Binder design against the heavy metal resistance regulator Hmrr

The target is Hmrr, a MerR family transcriptional regulator from Alphaproteobacteria, or possibly one domain of it.

Target sequence: MALKIGEVAKRTGCNIETIRYYERIGVIDAPPRRGAYRDYGPHDTERLRFIRRARELGFSLEEVRALLDLTPGQEVRCDEVQSIAEQHLANIRAKRADLERMENALAKLIEQCGTTSNDRCPVLESLAGEG

Starting binder sequence: MSTEERIKEAVEKALPDYNIEVFYAEAADGSALIIVRMADKDVKNPWPYHVASRYFYKGGKVEFRAARRRPKSKLEITEEIIEKIRKAIQEVLQ

The two are predicted to dock like this:
């Protein structure tokens, strides 16, 4: 049964603006229309759930697009999937390094709050600053 | 400039009548997946109707793997277009 965009959003956990953006950039197919409304089928819902799940696992949108280009079955080669997976692993490692740096910086700022004047909050100053 | 951006520029030069997007992912052994998305320049909001073609680089050579046209696309991808893209990628990666 075809669904309107609001119901698709509820079932997939994607907000409406995100669904429209994915259509605009070609991540999902342009759905057929009935009058003024887009009609989304079960394939569209499954694709949106796949995108949502892959994004939750940290894949970039471009990696998700690449995976979708490979998913249609017997054309998929292991070496192609390996290339995407290794790029994703590298991205995960970079994010982990960034999080470690952020953890260390915040821990230092919190420590400074315990040892410096109450009139100057290093956490608030860091968040308010450009750098 | 990134390898991905260099491939995009080379393919755009070979196919000036199309909008081009490129995805590039390199494996640890130096092999790489290249996906080239080709869309009509003269269509408002053309990306839902693109054609994607896939290429694999290994051992100094770029191989065409497959092409997929989105269901409602009227774009045609020919052997001539595929070879132009493959050569453009080859020149960048060689």
């Amino acid at each position: 049964m075809a669904l309107k965009i609001g119901e698709v959003a509820k079932r997939t956990g994607c907000n409406i603006e995100t669904i429209r953006y994915y259509e605009r950039i070609g991540v999902i197919d342009a759905p057929p229309r009935r009058g003024a409304y887009r009609d989304y089928g079960p394939h569209d819902t499954e694709r949106l759930r796949f995108i949502r799940r892959a994004r939750e696992l940290g894949f970039s949108l471009e990696e998700v697009r690449a995976l979708l280009d490979l998913t249609p079955g017997q054309e998929v080669r292991c070496d192609e999937v390996q290339s995407i997976a290794e790029q994703h692993l590298a991205n995960i490692r970079a994010k982990r390094a960034d999080l470690e740096r952020m953890e260390n910086a915040l821990a230092k700022l919190i420590e400074q709050c315990g040892t410096t004047s109450n009139d100057r909050c290093p956490v608030l100053e860091s968040l308010a600053g450009e750098g | 400039m990134s390898t991905e951006e260099r491939i995009k520029e080379a393919v755009e030069k070979a196919l000036p009548d199309y909008n081009i997007e490129v995805f590039y992912a390199e494996a640890a052994d130096g092999s790489a997946l290249i996906i080239v998305r080709m869309a009509d320049k003269d269509v408002k909001n053309p990306w839902p109707y693109h054609v994607a073609s896939r290429y694999f680089y290994k051992g100094g050579k770029v191989e065409f793997r497959a092409a997929r046209r989105r269901p409602k696309s009227k774009l045609e991808i020919t052997e001539e277009i595929i070879e132009k893209i493959r050569k453009a990628i080859q020149e960048v990666l060689q």

All structures and binding changes here are computed predictions of each variant's interface, not measurements.

1. The first reference, meaning the best design so far, is the starting binder. Its I35 rests on target A66 and D69, its R37 forms salt bridges with target E62 and D69, and its R70 holds target D29 and the G26 backbone. Would I35->L/R37->V/R70->Y be a step backward? Prediction: yes, binding worsens greatly. No reliable binding pose emerges. Removing two arginines from acidic partners may be responsible, though no replacement is tested alone.

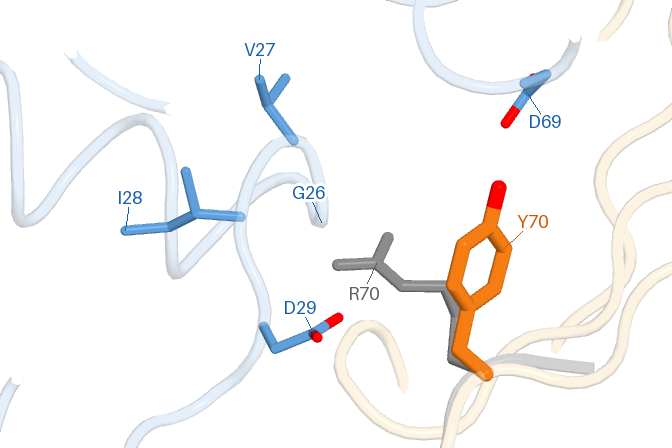
R70->Y, laid onto the earlier pose near target G26, D29 and D69, with the old side chain gray, the new one orange and target residues blue. Each close-up shows one of several predicted models, with close polar atoms joined by dashes; the text follows the consensus of the predictions, so the two can differ.

2. Binder A28 hydrogen-bonds through its backbone to target E86, while binder R65 pairs with target D79 and E80, close to target R77. Is A28->K/R65->Q likely to strengthen binding? Prediction: no, it probably weakens it severely. The binder cannot be placed with confidence. Glutamine lacks the charge that suits this acidic pair, but the new lysine may share the blame.

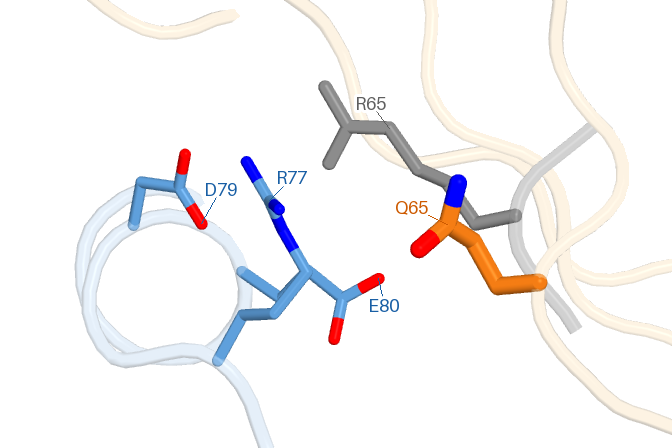
Binder R65->Q beside target R77, D79 and E80.

3. Binder F23 lies against target E62, E63, A66 and I84, and binder L33 against target E80 and I84. Binder R68 pairs with target D69. In which direction does F23->T/L33->I/R68->I push binding? Prediction: steeply downward. The complex has no dependable arrangement. Plausibly, threonine is too small to cover the ring's patch, and the lost salt bridge adds to the cost.

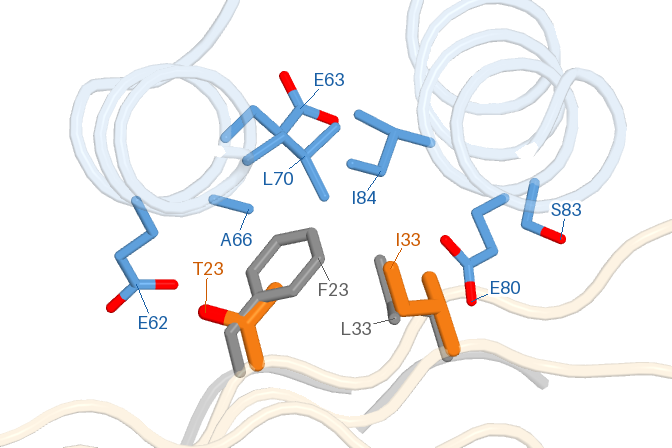
F23->T and L33->I among target E62, E63, A66, E80 and I84.

4. Binder R54 leans on target L70 and forms a salt bridge with target E80, and binder P71 touches target D29. Does binding survive R54->D/P71->Y intact? Prediction: no, it weakens sharply. The pose becomes uncertain. Aspartate would be expected to repel target E80, although its effect cannot be separated from that of losing a rigid loop proline.

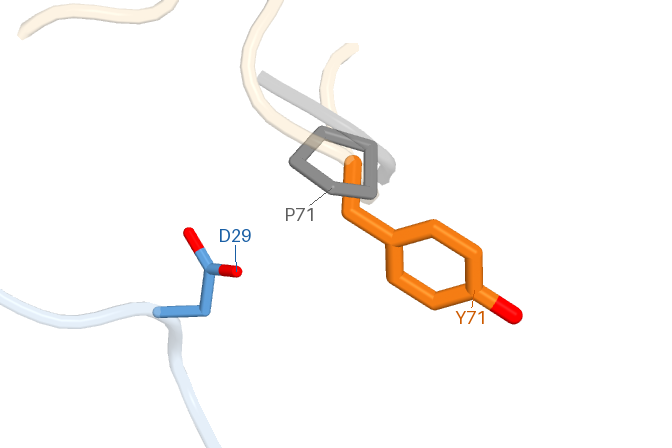
P71->Y, laid onto the earlier pose beside target D29.

5. The ring of binder F23 spans target A66 and I84 and the acidic E62 and E63. Should I expect F23->R to boost binding? Prediction: no, expect a large decline. This replacement alone leaves no trustworthy pose. Despite the nearby glutamates, the site seems to favor a flat, nonpolar ring over a flexible, charged chain.

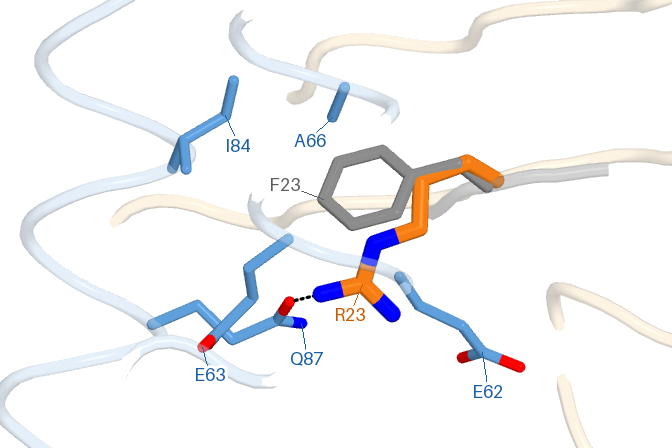
F23->R near target E62, E63, A66 and I84.

6. Binder A27, on the first strand, only grazes target S83 and E86. How should the A27->R variant be ranked against the reference in binding the target? Prediction: above the reference. Arginine lies along target Q82, S83 and E86, hydrogen-bonding to Q82 and forming a salt bridge with E86. Its length and charge probably let it use helix surface that alanine cannot reach. This variant becomes the reference.

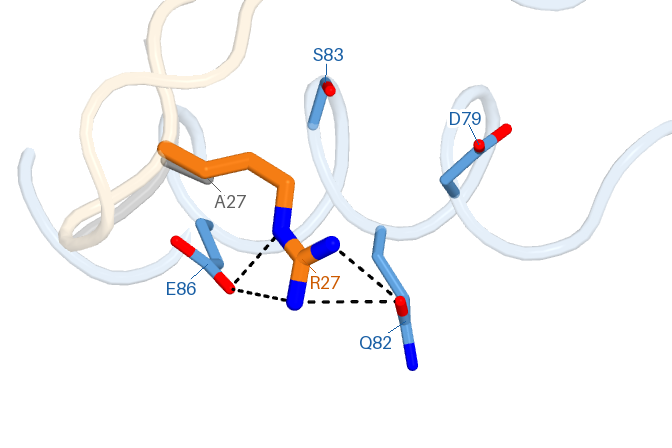
A27->R alongside target Q82, S83 and E86.

7. With R27 in place, binder F23 contacts target E62, A66, I84 and Q87. Would F23->R be a step backward for this binder? Prediction: yes, binding worsens. This time a pose holds, and the arginine hydrogen-bonds to target Q87 but gives up the ring's packing. Binder W47 gains contacts, while binder E21 loses its salt bridge with target R65. The new interactions apparently do not repay the losses.

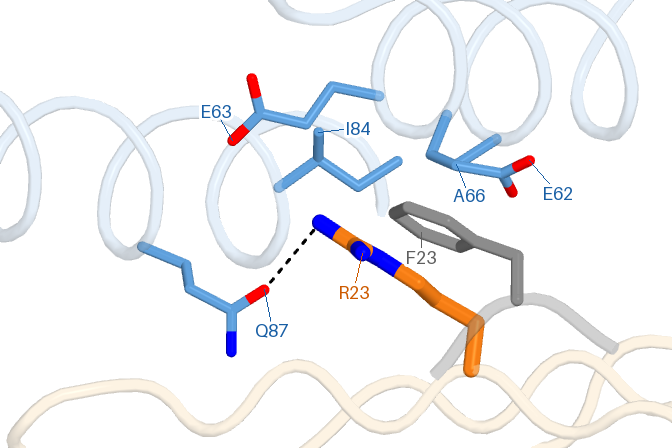
F23->R amid target E62, A66, I84 and Q87.

8. Binder R27 engages target Q82, S83 and E86, while binder R68 now sits near the similarly charged target R47. Is R27->Y/R68->E likely to strengthen binding? Prediction: no, it probably weakens it greatly. No convincing pose remains. Glutamate might suit target R47, but it brings negative charge to a largely acidic face, and tyrosine cannot keep the salt bridge to target E86. Either could matter.

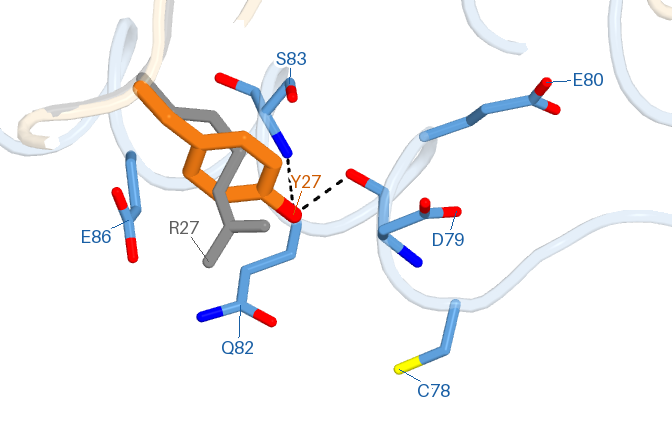
R27->Y near target Q82, S83 and E86.

9. On the third strand, binder A52 brushes target D69, and binder F56 covers target D79 and E80. In which direction does A52->V/F56->V push binding? Prediction: downward. V52 sits more firmly against target D69, but V56 reaches only E80, and binder R65 no longer lies against that glutamate. The loss of the broad ring may outweigh the packing gained.

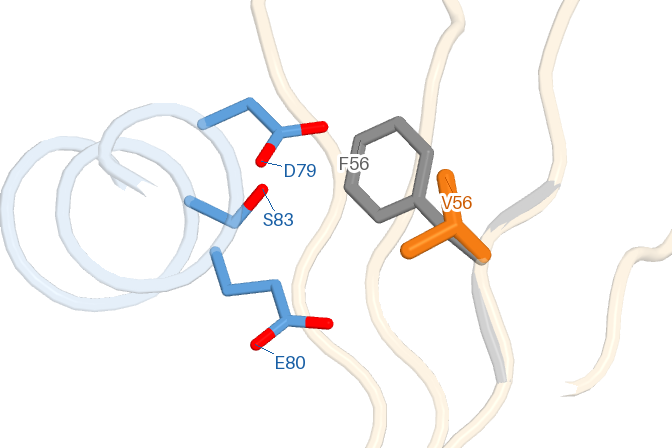
F56->V by target D79, E80 and S83.

10. In the reference, binder F23 still rests on target E62, A66, I84 and Q87. Does binding survive F23->L intact? Prediction: no, it weakens a great deal. Leucine keeps only the contact with target E62, and binder I35 loses touch with target D69. Being hydrophobic seems insufficient here, with the ring's reach and shape probably mattering too.

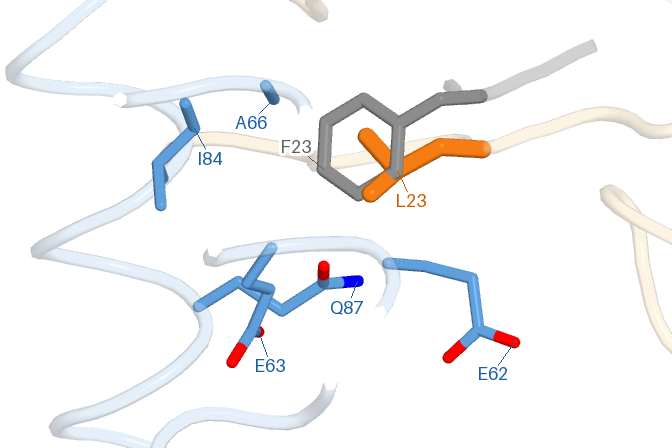
F23->L among target E62, A66, I84 and Q87.

11. Neither binder E4, in the first helix, nor binder D42, in a loop, makes lasting contact with the target. Should I expect E4->K/D42->S to boost binding? Prediction: no, expect essentially no change. K4 forms a salt bridge with target E62 as binder R37 loses its own, and S42 stays out of contact. One bridge may simply substitute for the other. The reference is unchanged.

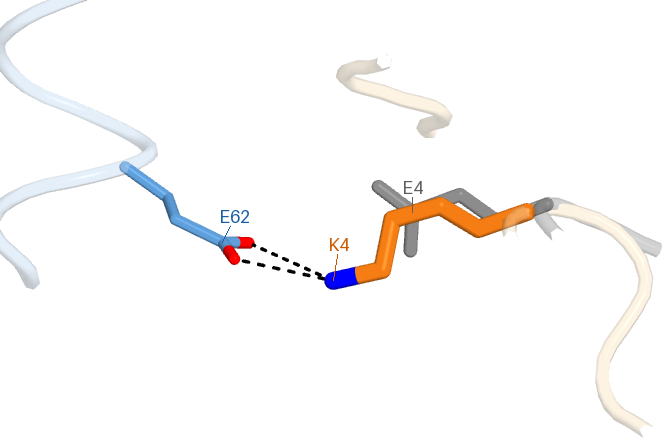
E4->K next to target E62.

12. Binder V22 has no stable target contact, and binder H50 touches target G26. Binder R37 pairs with target E62 and D69 but presses against the positive target R65. How should the V22->G/R37->Q/H50->M variant be ranked? Prediction: above the reference. Q37 hydrogen-bonds to target D69, while G22 and M50 make no steady contact. New hydrogen bonds join the binder E26 backbone to target Q87, and binder N45 to the target R24 backbone, although some contacts elsewhere disappear. Relief of repulsion from target R65 may help, but no replacement can claim sole credit. All three enter the reference.

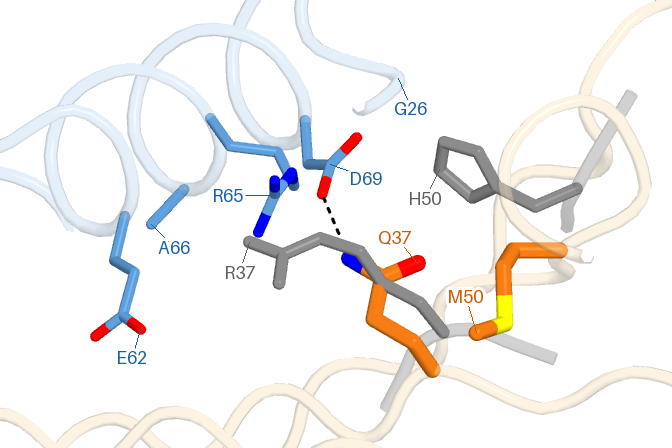
R37->Q and H50->M with target G26, E62, R65 and D69.

13. Binder E4 now lies near the likewise negative target E62. Binder R70, close to target R65, hydrogen-bonds to the target G26 backbone and pairs with target D69. Would E4->H/R70->Q be a step backward? Prediction: yes, binding worsens markedly. H4 makes no lasting contact, and Q70 keeps the hydrogen bond but loses the salt bridge. Binder W47 also leaves target G26. The missing charge at position 70 is a likely cause, though it is not isolated.

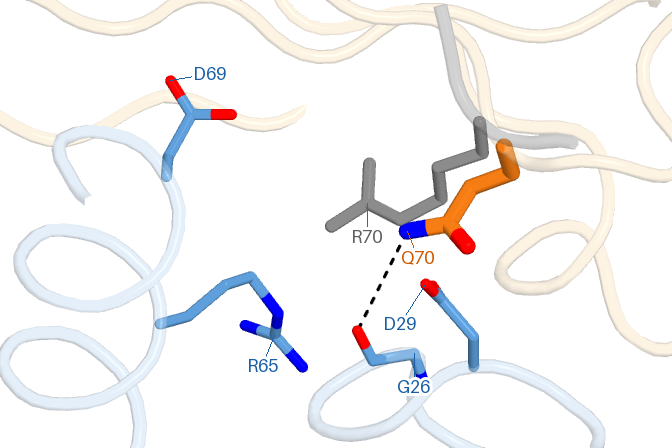
R70->Q near target G26, D29, R65 and D69.

14. Binder E4 still faces target E62, while binder F64, on the fourth strand, has no steady target contact. Is E4->K/F64->Y likely to strengthen binding? Prediction: yes, likely. K4 turns a like-charge pairing into a salt bridge with target E62, Y64 remains out of contact, and binder A52 settles against target D69. With binder R37 gone, lysine may now add a bridge where earlier it only exchanged one, though tyrosine could contribute indirectly. Both replacements join the reference.

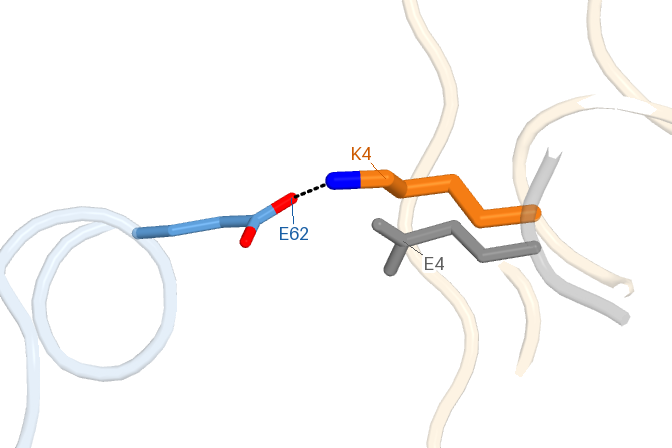
E4->K facing target E62.

15. Binder N45, in a loop, hydrogen-bonds to the backbone of target R24. In which direction does N45->F push binding? Prediction: far downward. Phenylalanine finds no lasting contact. Its ring cannot replace the amide's hydrogen bond, which suggests that this polar link helps anchor the loop.

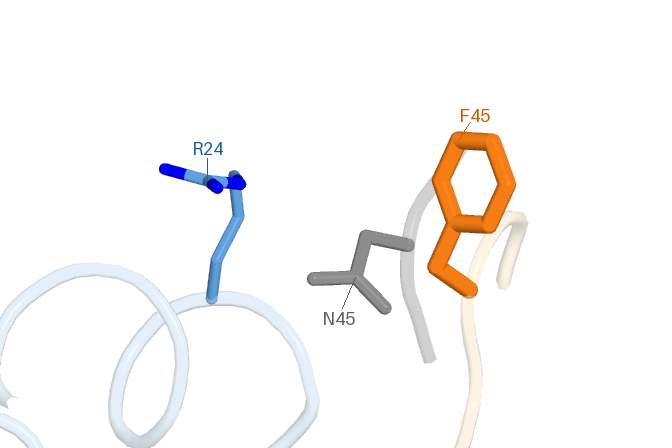
N45->F near target R24.

16. Binder F23 covers target E62, E63, A66 and I84, and binder L33 meets target L70, E80 and I84. Binder R70 holds target D69 and the G26 backbone. Does binding survive F23->P/L33->F/R70->E intact? Prediction: no, it weakens drastically. The binder has no credible placement. Proline could disrupt the strand, phenylalanine could crowd the leucine's site, and glutamate could repel target D69.

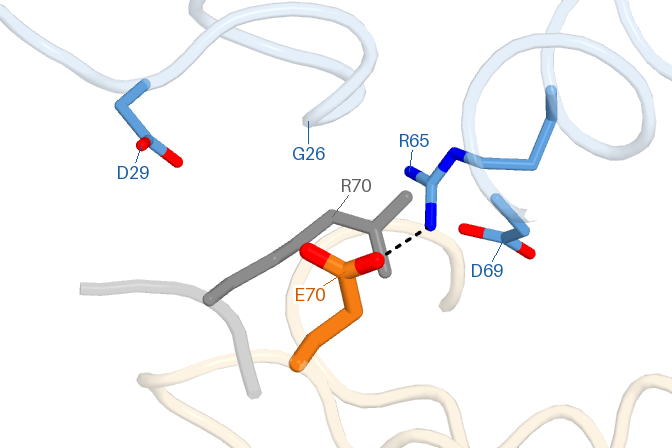
R70->E among target G26, D29, R65 and D69.

17. Along the first strand, binder G22 skims target E62, binder F23 occupies its patch around target A66 and I84, and binder A25 fits against target S83, I84 and Q87. Should I expect G22->Y/F23->W/A25->L to boost binding? Prediction: no, expect a steep decline. No well-defined pose results. All three side chains grow, so crowding is a reasonable guess, but tryptophan by itself remains untested.

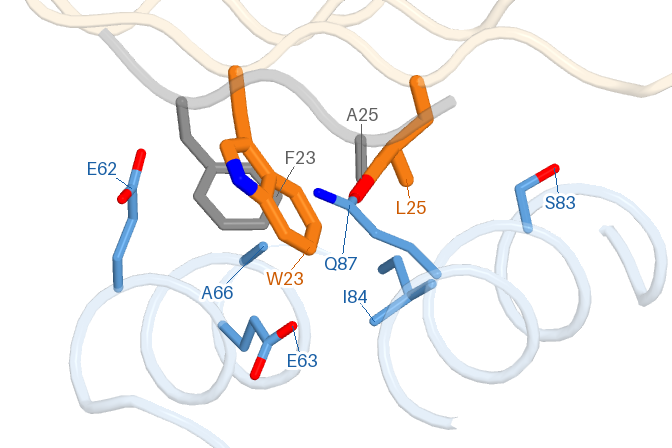
F23->W and A25->L near target E62, A66, S83, I84 and Q87.

18. Binder K72, in a loop, makes only glancing contact with target A30. How should the K72->P variant be ranked? Prediction: below the reference. Proline has no steady contact. So small a loss hardly explains the decline, and proline may also constrain the loop carrying binder R70.

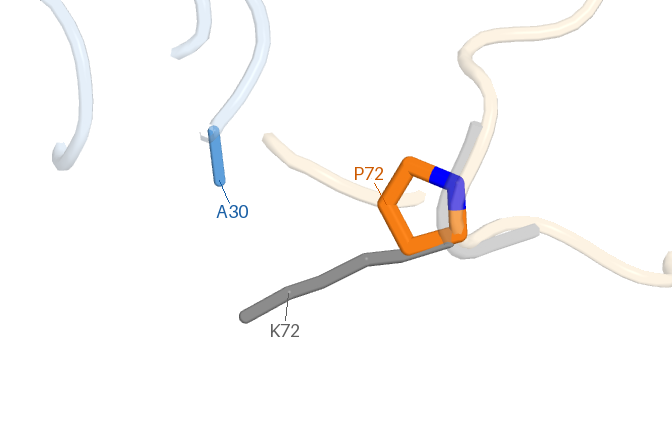
K72->P beside target A30.

The best design overall is variant 14, which carries E4->K/V22->G/A27->R/R37->Q/H50->M/F64->Y. It is predicted to bind far better than the starting binder, with a confidently modelled interface.

Final binder sequence: MSTKERIKEAVEKALPDYNIEGFYAERADGSALIIVQMADKDVKNPWPYMVASRYFYKGGKVEYRAARRRPKSKLEITEEIIEKIRKAIQEVLQ

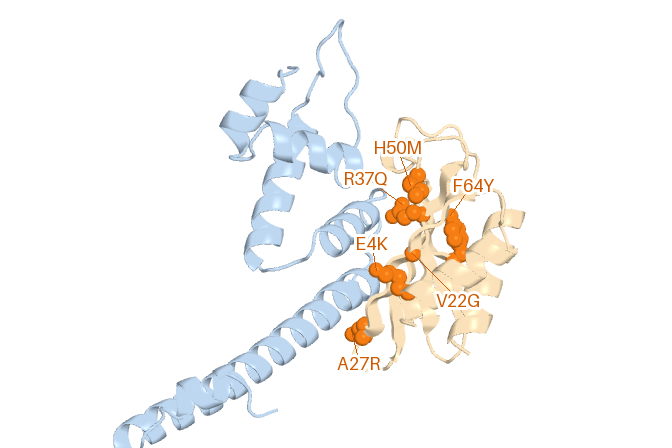
The whole final complex, with the target pale blue, the binder pale orange and the side chains that differ from the start as orange spheres.

For this target, the predictions favor a close-fitting nonpolar center surrounded by well-placed positive charges. At the center, binder F23 covers target A66, I84 and the neighboring glutamates, and neither arginine nor leucine substitutes for it. Small A25 and aliphatic L33 and I35 complete that surface, with aromatic F56 over target D79 and E80, though these positions are changed only in combinations.

Around the center, the best-supported gain is binder R27, reaching target Q82 and E86. The favored design also pairs binder K4 with target E62, binder R54 with target E80, binder R65 with target D79 and E80, and binder R68 and R70 with target D69. Positive charge is not needed everywhere: at binder position 37, near target R65, it uses a neutral glutamine to reach target D69. Binder N45 supplies a polar link to the target R24 backbone.

The predictions argue against replacing binder F23, putting a nonpolar ring at 45 or introducing proline at 72. With less certainty, they also disfavor enlarging positions 22, 23 and 25 together, shrinking F56, and neutralizing or reversing the arginines at 27, 54, 65, 68 and 70.